Client: The target is a DUF4258 domain-containing protein from Pseudomonadota: MIRYDTHAEFQIVRRGIPLAWVEETLASPDETEVKDSKRSFLKCYTERGKMLRVVVRESDPRYVITAYFDRRKPCA

The starting antibody Fv, numbered sequentially along each chain, is: VH: EVQLQESGPGLVKPSQSLSLTCTVTGYSITSESEWNWLRQLPGNKLEWMGYIDYLGITEYNPSLKRRISITRDTSKNQFFLQLNSVTTEDTATYYCARLRFVNKTLMAYWGQGTSVTVSS VL: DIQMTQTTSSLSASLGDRVTISCRASQDISKRLNWYQQKPDGTVKLLIYYADKLFSGVPSRFSGSGSGTDYSLTISNLDQDDIATYFCQQARGDPATFGGGTKLEIK

Modelled complex:
């Protein structure tokens, strides 16, 4: 079951990110990264032309810290 | 008790950059909050400009057409607004503000505001 | 962008009166609606969030209501301290947007 940090769901909704896309990105990512005890799952959404980045705890990848479209990562 | 104070030049020439500082006391900017810039244009037109959050992630109003940059200095507990290529239409009162959403409760605290005139 | 409309730009009322300020969104905002008070000196304070929830320290004579696209702020038992401009703001989606404000004056 996906759990959201206190502030995360509030921000995700306002950023116009469907929660279903967060779920899809965790389930079927195009890329993953690990850095500084955080894991990122990334997935291209052609509707936005950008990679959605979902950041989770490394120790608990079902705990979402945040999600945003990464301006530095266009879809390739 | 969180307090926010805007500072910076009150007069900027067209085509230059507007730079403002928000100094935060009573709360760490690395603790859970969004650190916002807003402005009030003539005619009571309040506009959200953008924020930097406690993780350092930024979100900007698309209306500012990539002229905006929001950054922070966590060691000074400050965050900054830079608005490039200003025109007289950027004349406004600028506010910094803290937004925090915890346990389905919203907290919002604004600074006192600082007036900025863009003029030759 | 979601447009917020406050049709009434100013109101005059007497001490002790009850006034209602209206706000309309261009689309459903699902009660993600805040009310702010701006005093004449420029000071801005949150009054109401989530359409009808009173922010801490705000007098209970302030109340909010509405859903969908139509929202209102009610101020009961008007006090001299209530001289201010009142803004609605949607928090449904970025960018946050504000109504044009309603200035309240006491006669």
């Amino acid at each position: 079951m996906i759990r959201y940090d206190t502030h995360a769901e509030f921000q995700i909704v306002r950023r116009g990110i469907p929660l279903a896309w967060v779920e899809e990105t965790l389930a079927s990512p195009d890329e993953t990264e690990v850095k500084d005890s955080k894991r990122s799952f990334l997935k291209c959404y052609t509707e936005r032309g950008k990679m959605l980045r979902v950041v989770v705890r490394e120790s608990d990848p079902r705990y979402v810290i945040t999600a945003y479209f990464d301006r530095r990562k266009p879809c390739a | 008790e969180v307090q926010l104070q805007e500072s910076g030049p009150g007069l900027v020439k067209p085509s230059q950059s507007l730079s403002l500082t928000c100094t935060v006391t009573g709360y760490s900017i690395t603790s859970e909050s969004e650190w916002n810039w807003l402005r009030q244009l003539p005619g009571n037109k309040l506009e959200w400009m953008g924020y930097i959050d406690y993780l350092g992630i930024t979100e900007y109003n698309p209306s500012l057409k990539r002229r905006i940059s929001i950054t922070r200095d966590t060691s000074k507990n400050q965050f900054f607004l830079q608005l490039n290529s200003v025109t007289t239409e950027d004349t406004a009162t600028y506010y910094c503000a803290r937004l925090r959403f915890v346990n389905k409760t919203l907290m919002a605290y604004w600074g006192q505001g600082t007036s900025v005139t863009v003029s030759s | 962008d979601i447009q917020m409309t406050q049709t009434t730009s100013s109101l005059s009322a007497s001490l002790g009166d009850r006034v209602t300020i209206s706000c309309r969104a261009s689309q459903d905002i699902s009660k993600r609606l805040n009310w702010y008070q701006q005093k004449p000196d420029g000071t801005v304070k949150l009054l109401i969030y989530y359409a009808d929830k009173l922010f801490s320290g705000v007098p209970s004579r302030f109340s909010g209501s509405g859903s969908g696209t139509d929202y209102s702020l009610t101020i009961s038992n008007l006090d001299q301290d209530d001289i201010a401009t009142y803004f609605c703001q949607q928090a449904r989606g970025d960018p946050a947007t504000f109504g044009g404000g309603t200035k309240l004056e006491i006669k």

Consultant: Every structure and effect we discuss is a computed prediction, not a measurement.

Client: The first mutant is H:F101L + H:T105S + L:G93R. In CDR-H3, H:Phe101 lies against target Phe10 and hydrogen-bonds through its backbone to His7, while H:Thr105 has no lasting contact. L:Gly93 in CDR-L3 grazes Arg14. Is this mutant worse at binding than the start?

Consultant: No, it is predicted to be better, and becomes the parent sequence. L:Arg93 hydrogen-bonds to the backbone of target Val13 and rests on Gly16, while L:Asp94 gains a salt bridge to Arg14. H:Leu101 keeps the old contacts and leans on His7; H:Ser105 makes none. Arginine's reach may help, though no substitution is tested alone.

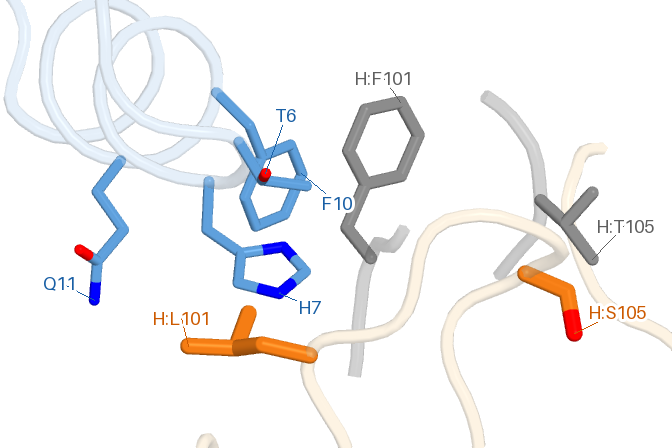
H:F101L and H:T105S near target His7 and Phe10, with old side chains gray, new ones orange and target residues blue. Each close-up shows one of several predicted models, with close polar atoms joined by dashes; the discussion ignores those that don't recur across predictions.

Client: H:Tyr54 in CDR-H2 brushes target Asp5, L:Arg92 brushes Val13 and Arg14, and L:Arg93 holds Val13 and Gly16. Does H:Y54D + L:R92G + L:R93N leave binding intact?

Consultant: No, predicted binding is severely impaired, and no reliable pose emerges. Possibly aspartate repels Asp5 while the shorter light-chain residues lose their reach.

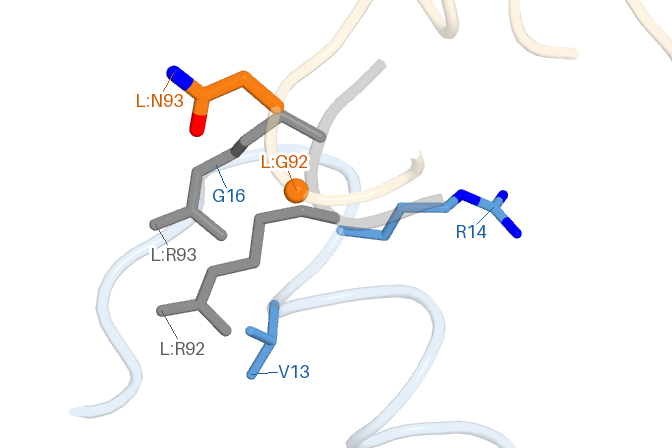
L:R93N and L:R92G overlaid on the parent's pose, by target Val13, Arg14 and Gly16.

Client: H:Glu34 in CDR-H1 bonds to target Gln11 and Arg14, H:Tyr54 skims Asp5, and H:Leu101 covers His7 and Phe10. Does H:E34D + H:Y54I + H:L101F represent an improvement?

Consultant: No, a large predicted regression. H:Asp34 keeps both partners and adds His7, H:Phe101 stays on Phe10, and H:Ile54 has no steady contact. However, H:Asp53 loses its hydrogen bond to Gln11, so the shorter acid may disturb the surrounding network.

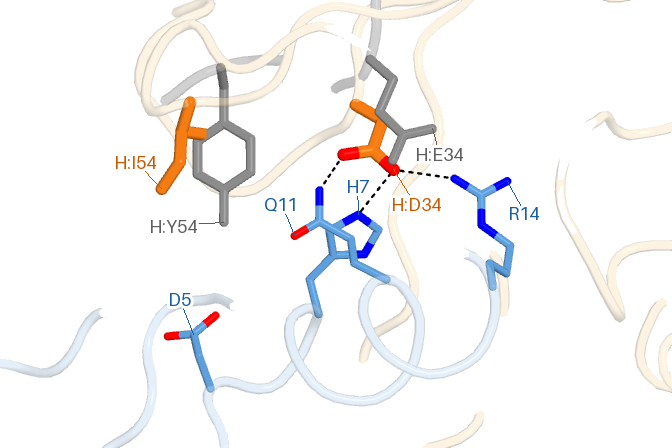
H:E34D and H:Y54I with target Asp5, His7, Gln11 and Arg14.

Client: H:Glu32 bonds to target His7 but sits near the like-charged Asp5. H:Ile57 contacts Thr66 and Tyr68, and L:Ala91 grazes Arg14. Could H:E32K + H:I57V + L:A91L give a tighter hold?

Consultant: Yes, a tighter predicted hold, so this becomes the parent sequence. H:Lys32 forms a salt bridge with Asp5, H:Val57 keeps only Tyr68, and L:Leu91 skims Phe10 and Arg14. Turning repulsion into attraction is the likeliest explanation.

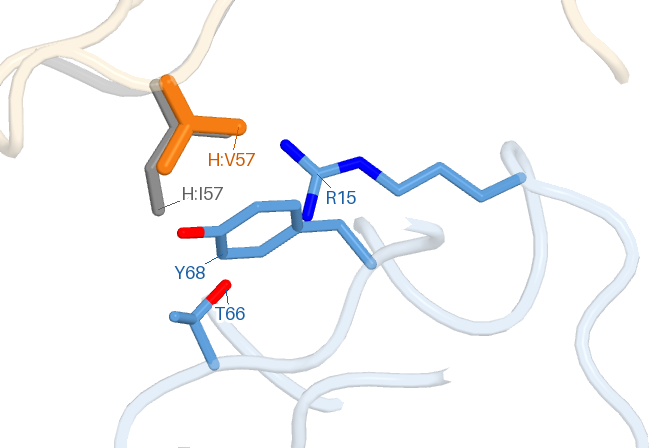
H:I57V beside target Thr66 and Tyr68.

Client: H:Glu34 ties target Gln11 to Arg14, H:Tyr51 hydrogen-bonds to Arg15, and H:Leu99 just reaches Arg14. How would H:E34M + H:Y51N + H:L99F change engagement?

Consultant: It greatly weakens predicted engagement. H:Met34 merely rests on Gln11, H:Asn51 and H:Phe99 make no steady contact, and H:Asp53 lets go of Gln11. The target's helical arginines probably miss their charged and polar partners.

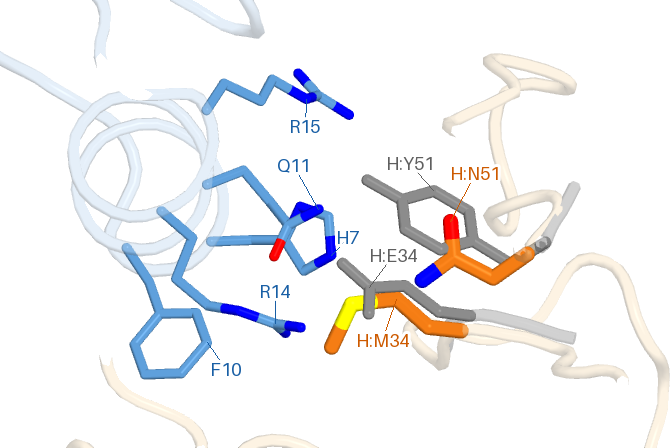
H:E34M and H:Y51N facing target Gln11, Arg14 and Arg15.

Client: H:Asp53 bonds to target Gln11 and Arg15, H:Leu55 sits on Thr66, and H:Tyr60 on Arg71. What's the verdict on H:D53P + H:L55Q + H:Y60K?

Consultant: Unfavourable, with much weaker predicted binding and a shifted pose. H:Gln55 bonds to Gln11 and the Ile65 backbone, but H:Pro53 hardly meets Gln11, H:Lys60 has no contact, and H:Thr58 releases Arg71. Proline cannot replace a salt bridge, and lysine may repel Arg71.

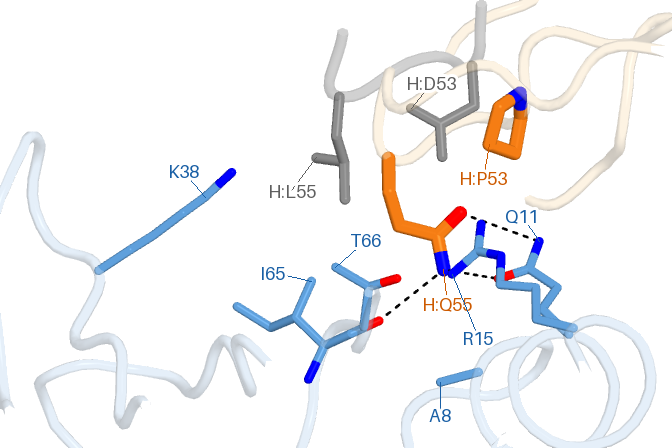
H:L55Q and H:D53P among target Gln11, Arg15, Ile65 and Thr66.

Client: H:Leu101 lies on target His7 and Phe10, whereas H:Asn103 and H:Met107 have no steady partners. Is H:L101F + H:N103D + H:M107E worse at binding than the parent sequence?

Consultant: No, it is predicted to be better, and takes over as the parent sequence. H:Phe101 spans His7, Phe10 and Gln11. Neither new acid contacts the target, though they might suit its arginines at a distance. An earlier gain came with the opposite swap at H:101, so the ring's benefit is uncertain.

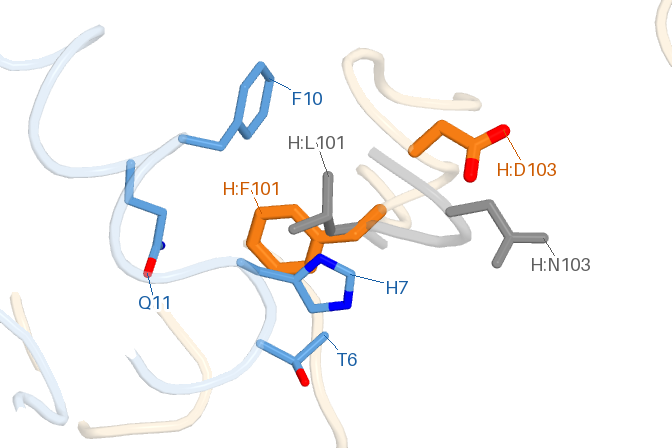
H:L101F and H:N103D near target His7, Phe10 and Gln11.

Client: H:Tyr60 leans on target Arg71, H:Ser105 grazes Phe10, and L:Leu91 grazes Arg14. Does H:Y60D + H:S105M + L:L91E leave binding intact?

Consultant: No, it impairs predicted binding. H:Asp60 gains a salt bridge to Arg71, but H:Thr58 loses its backbone bond there, and H:Phe101 leaves His7 and Gln11. H:Met105 makes no contact. L:Glu91 presses a charge against hydrophobic Phe10, which may be costly.

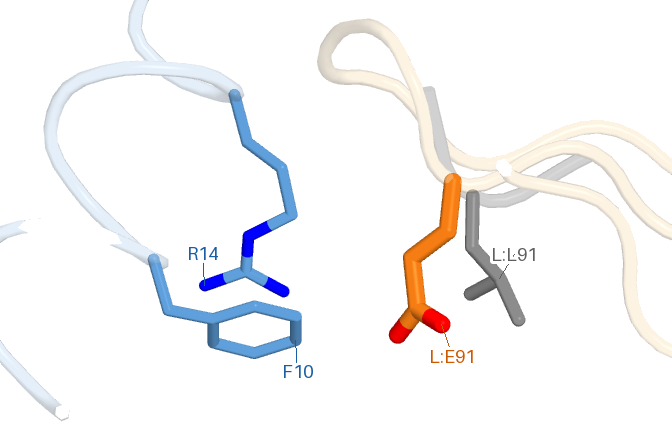
L:L91E beside target Phe10 and Arg14.

Client: H:Lys32 pairs with target Asp5, H:Tyr51 bonds to Arg15, and L:Arg92 skims Val13 and Arg14. Does H:K32N + H:Y51W + L:R92W represent an improvement?

Consultant: No, a large predicted regression. H:Asn32 gives up the salt bridge, and L:Trp92 only grazes Arg14. H:Trp51 lies against Arg15 without bonding, and its bulk may explain why H:Glu59 loses its salt bridge there and H:Asp53 loses Gln11.

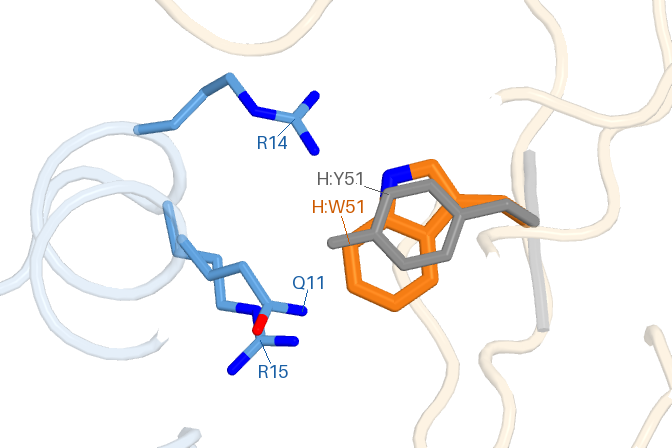
H:Y51W with target Gln11, Arg14 and Arg15.

Client: H:Lys32 and H:Glu34 form salt bridges with target Asp5 and Arg14, respectively, and H:Leu55 covers Ile65 and Thr66. Could H:K32Q + H:E34Y + H:L55V give a tighter hold?

Consultant: No, a far looser predicted hold. H:Gln32 and H:Tyr34 both bond to His7, and the tyrosine also to Gln11, but neutral hydrogen bonds apparently cannot replace the charge pairs. The shorter H:Val55 only brushes Lys38.

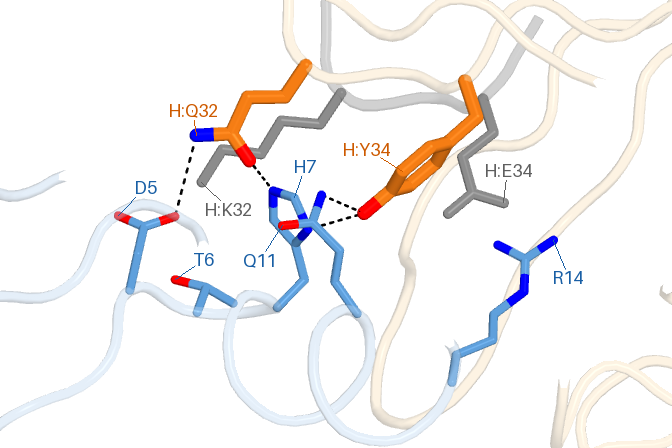
H:E34Y and H:K32Q near target Asp5, His7, Gln11 and Arg14.

Client: H:Leu55 sits on the target strand at Ile65 and Thr66. L:Arg93 rests on Arg14 and Gly16, and L:Asp94 grips Arg14 by a salt bridge and a backbone bond. How would H:L55F + L:R93Y + L:D94Y change engagement?

Consultant: It sharply weakens predicted engagement. H:Phe55 trades Thr66 for Lys38, and L:Tyr93 loses Gly16. L:Tyr94 hydrogen-bonds to Arg14 but forfeits the salt bridge and backbone pairing, a likely cost.

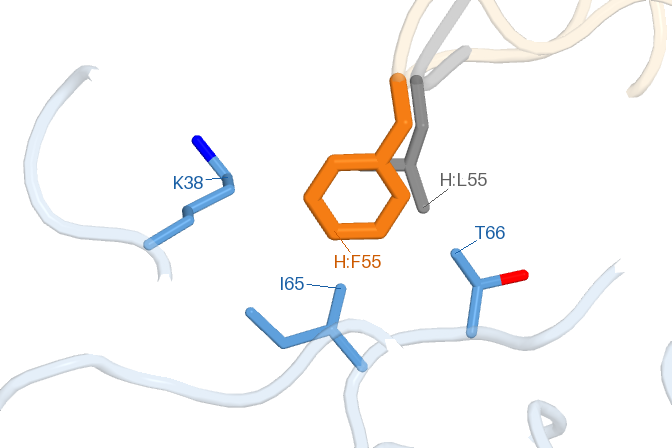
H:L55F against target Lys38, Ile65 and Thr66.

Client: H:Tyr51 bonds to target Arg15, L:Leu91 skims Arg14, and L:Asp94 anchors Arg14. What's the verdict on H:Y51Q + L:L91N + L:D94E?

Consultant: Unfavourable, with much weaker predicted binding. L:Glu94 preserves both bonds and L:Asn91 remains peripheral, but H:Gln51 loses Arg15, and L:Arg93 slips off Gly16. Tyrosine's reach may matter, or the longer acid may displace its neighbour.

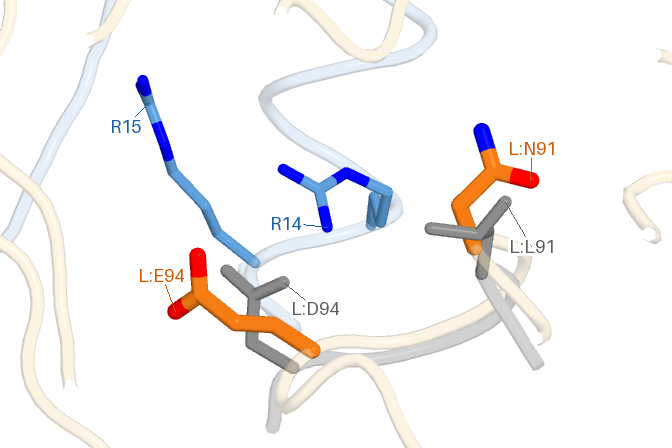
L:D94E and L:L91N by target Arg14 and Arg15.

Client: H:Tyr54 skims target Asp5, Thr6 and Gln11, H:Thr58 bonds to Arg71 through backbone and side chain, and H:Phe101 covers His7, Phe10 and Gln11. Is H:Y54Q + H:T58I + H:F101Y worse at binding than the parent sequence?

Consultant: Yes, it is predicted to be worse. H:Tyr101 adds a hydrogen bond to Gln11, but H:Gln54 makes no steady contact and H:Ile58 keeps only the backbone bond. Losing threonine's hydroxyl plausibly contributes.

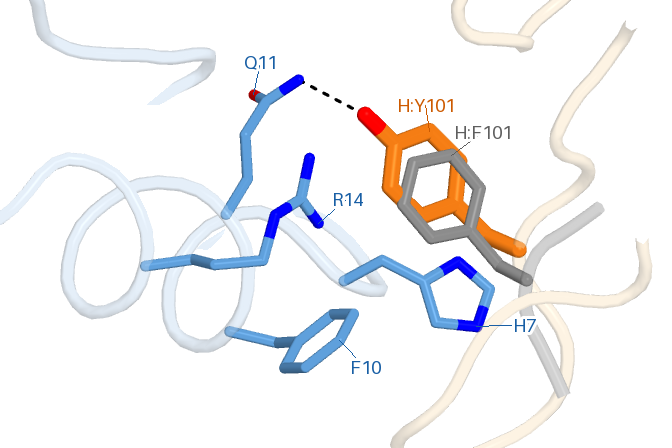
H:F101Y with target His7, Phe10 and Gln11.

Client: H:Tyr54 lightly meets target Asp5, Thr6 and Gln11, H:Val57 sits on Tyr68, and L:Arg93 on Arg14 and Gly16. Does H:Y54F + H:V57S + L:R93S leave binding intact?

Consultant: No, predicted binding is badly impaired. H:Phe54 moves onto Ile65, H:Ser57 keeps Tyr68, and H:Asp53 loses Gln11. L:Ser93 seems too short for Gly16, and serine at H:57 offers the target's ring less hydrophobic surface.

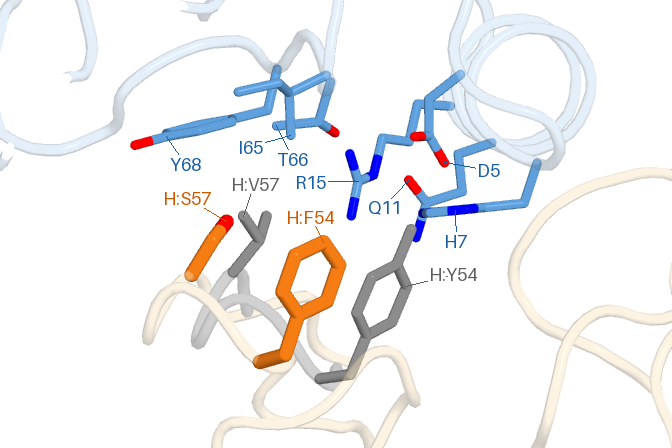
H:V57S and H:Y54F near target Gln11, Ile65 and Tyr68.

Client: H:Glu34 bonds to target Gln11 and Arg14, H:Leu55 covers Ile65 and Thr66, and L:Arg93 reaches Gly16. Does H:E34D + H:L55V + L:R93S represent an improvement?

Consultant: No, a large predicted regression. H:Asp34 keeps its partners, but H:Asp53 again loses Gln11. H:Val55 leaves Ile65 and Thr66, and L:Ser93 leaves Gly16. Side-chain length seems to matter even when charge is conserved.

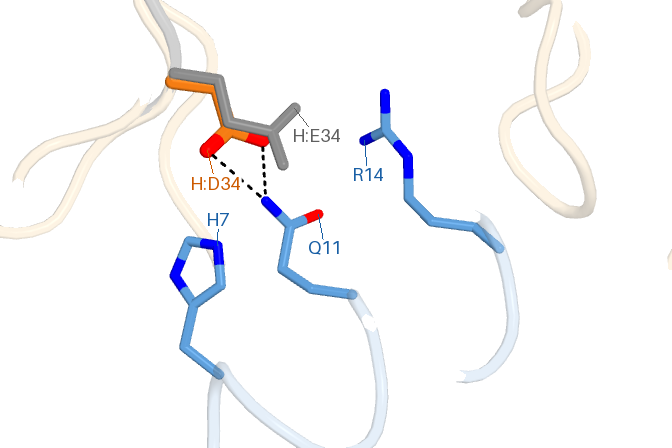
H:E34D facing target His7, Gln11 and Arg14.

Client: H:Lys32 pairs with target Asp5, H:Glu34 with Gln11 and Arg14, and H:Leu106 lies on Phe10. Could H:K32A + H:E34Y + H:L106R give a tighter hold?

Consultant: No, a far looser predicted hold, with no dependable pose. Removing the salt bridges while putting a charge beside Phe10 is a plausible cause.

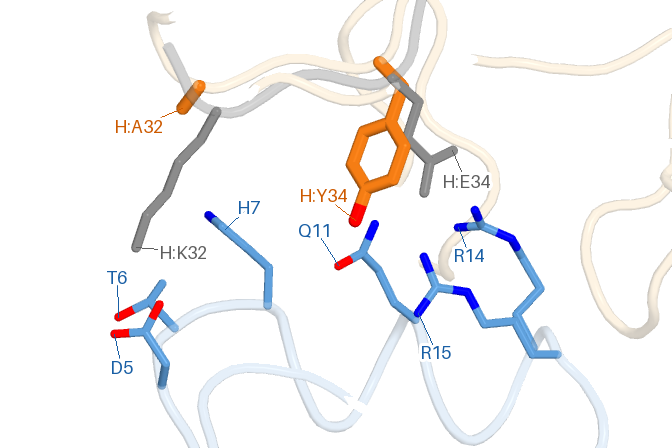
H:E34Y and H:K32A overlaid on the parent's pose, near target Asp5, Gln11 and Arg14.

Client: H:Leu106 touches target Phe10, L:Arg93 touches Arg14 and Gly16, and L:Asp94 bonds to Arg14. How would H:L106Y + L:R93Y + L:D94E change engagement?

Consultant: It greatly weakens predicted engagement. H:Tyr106 and L:Glu94 keep their predecessors' contacts, but L:Tyr93 loses Gly16 and H:Phe101 loses Gln11. These modest changes don't fully explain the drop.

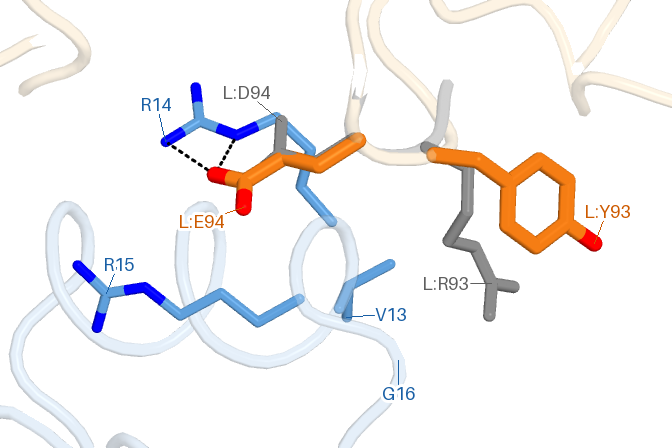
L:D94E and L:R93Y beside target Arg14 and Gly16.

Client: H:Tyr54 brushes target Asp5, Thr6 and Gln11, H:Val57 contacts Tyr68, and H:Leu106 contacts Phe10. What's the verdict on H:Y54F + H:V57N + H:L106F?

Consultant: Unfavourable, with much weaker predicted binding. H:Phe54 settles on His7 and Ile65, and H:Asn57 hydrogen-bonds to Tyr68. H:Phe106 loses Phe10, however, and H:Phe101 swaps Gln11 for Arg14, suggesting that a ring at H:106 fits less well than leucine.

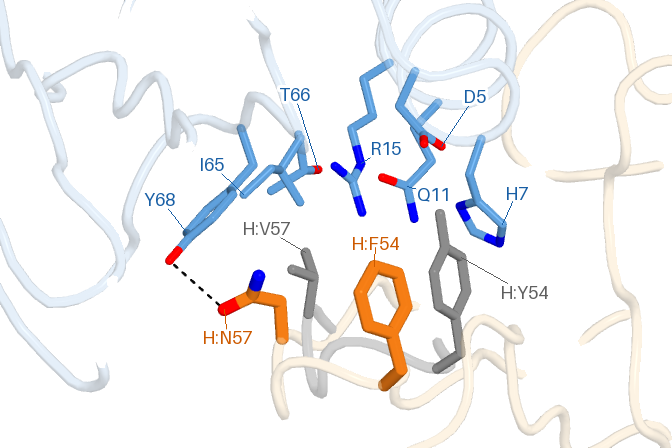
H:V57N and H:Y54F near target His7, Ile65 and Tyr68.

Client: Which design comes out best overall?

Consultant: The seventh mutant, predicted to bind far better than the start. It carries H:E32K + H:I57V + H:N103D + H:T105S + H:M107E + L:A91L + L:G93R, with H:Phe101 restored: VH: EVQLQESGPGLVKPSQSLSLTCTVTGYSITSKSEWNWLRQLPGNKLEWMGYIDYLGVTEYNPSLKRRISITRDTSKNQFFLQLNSVTTEDTATYYCARLRFVDKSLEAYWGQGTSVTVSS VL: DIQMTQTTSSLSASLGDRVTISCRASQDISKRLNWYQQKPDGTVKLLIYYADKLFSGVPSRFSGSGSGTDYSLTISNLDQDDIATYFCQQLRRDPATFGGGTKLEIK

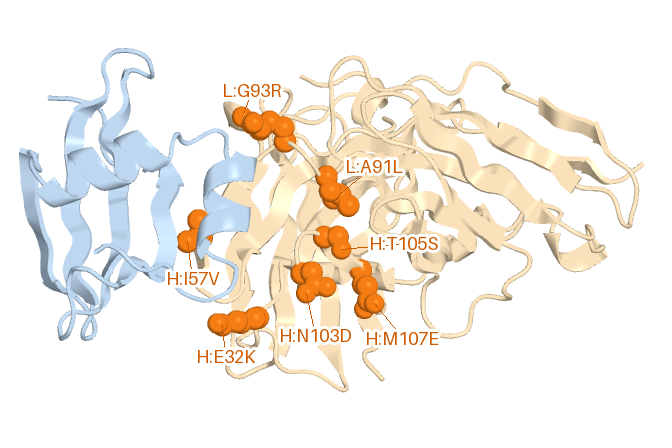
The final complex, with the target pale blue, the binder pale orange and side chains that differ from the start as orange spheres.

Client: What does this target want from a binder?

Consultant: The predictions favour complementary charges of the right length: H:Lys32 for target Asp5, H:Glu34 and L:Asp94 for Arg14, and H:Asp53 and H:Glu59 for Arg15. H:Glu34 and H:Asp53 also share Gln11, while the hydroxyls of H:Tyr51 and H:Thr58 suit Arg15 and Arg71. H:Tyr60 supports Arg71 too, and the long L:Arg93 reaches Gly16.

Around that network, they favour fitted hydrophobic side chains: H:Leu55 on Ile65 and Thr66, H:Val57 on Tyr68, and H:Phe101 and H:Leu106 on Phe10.

They disfavour acids near Asp5, charges against Phe10, and neutralising or resizing the charged anchors, even when new hydrogen bonds appear. Because the substitutions come in groups, each single-position preference remains an inference.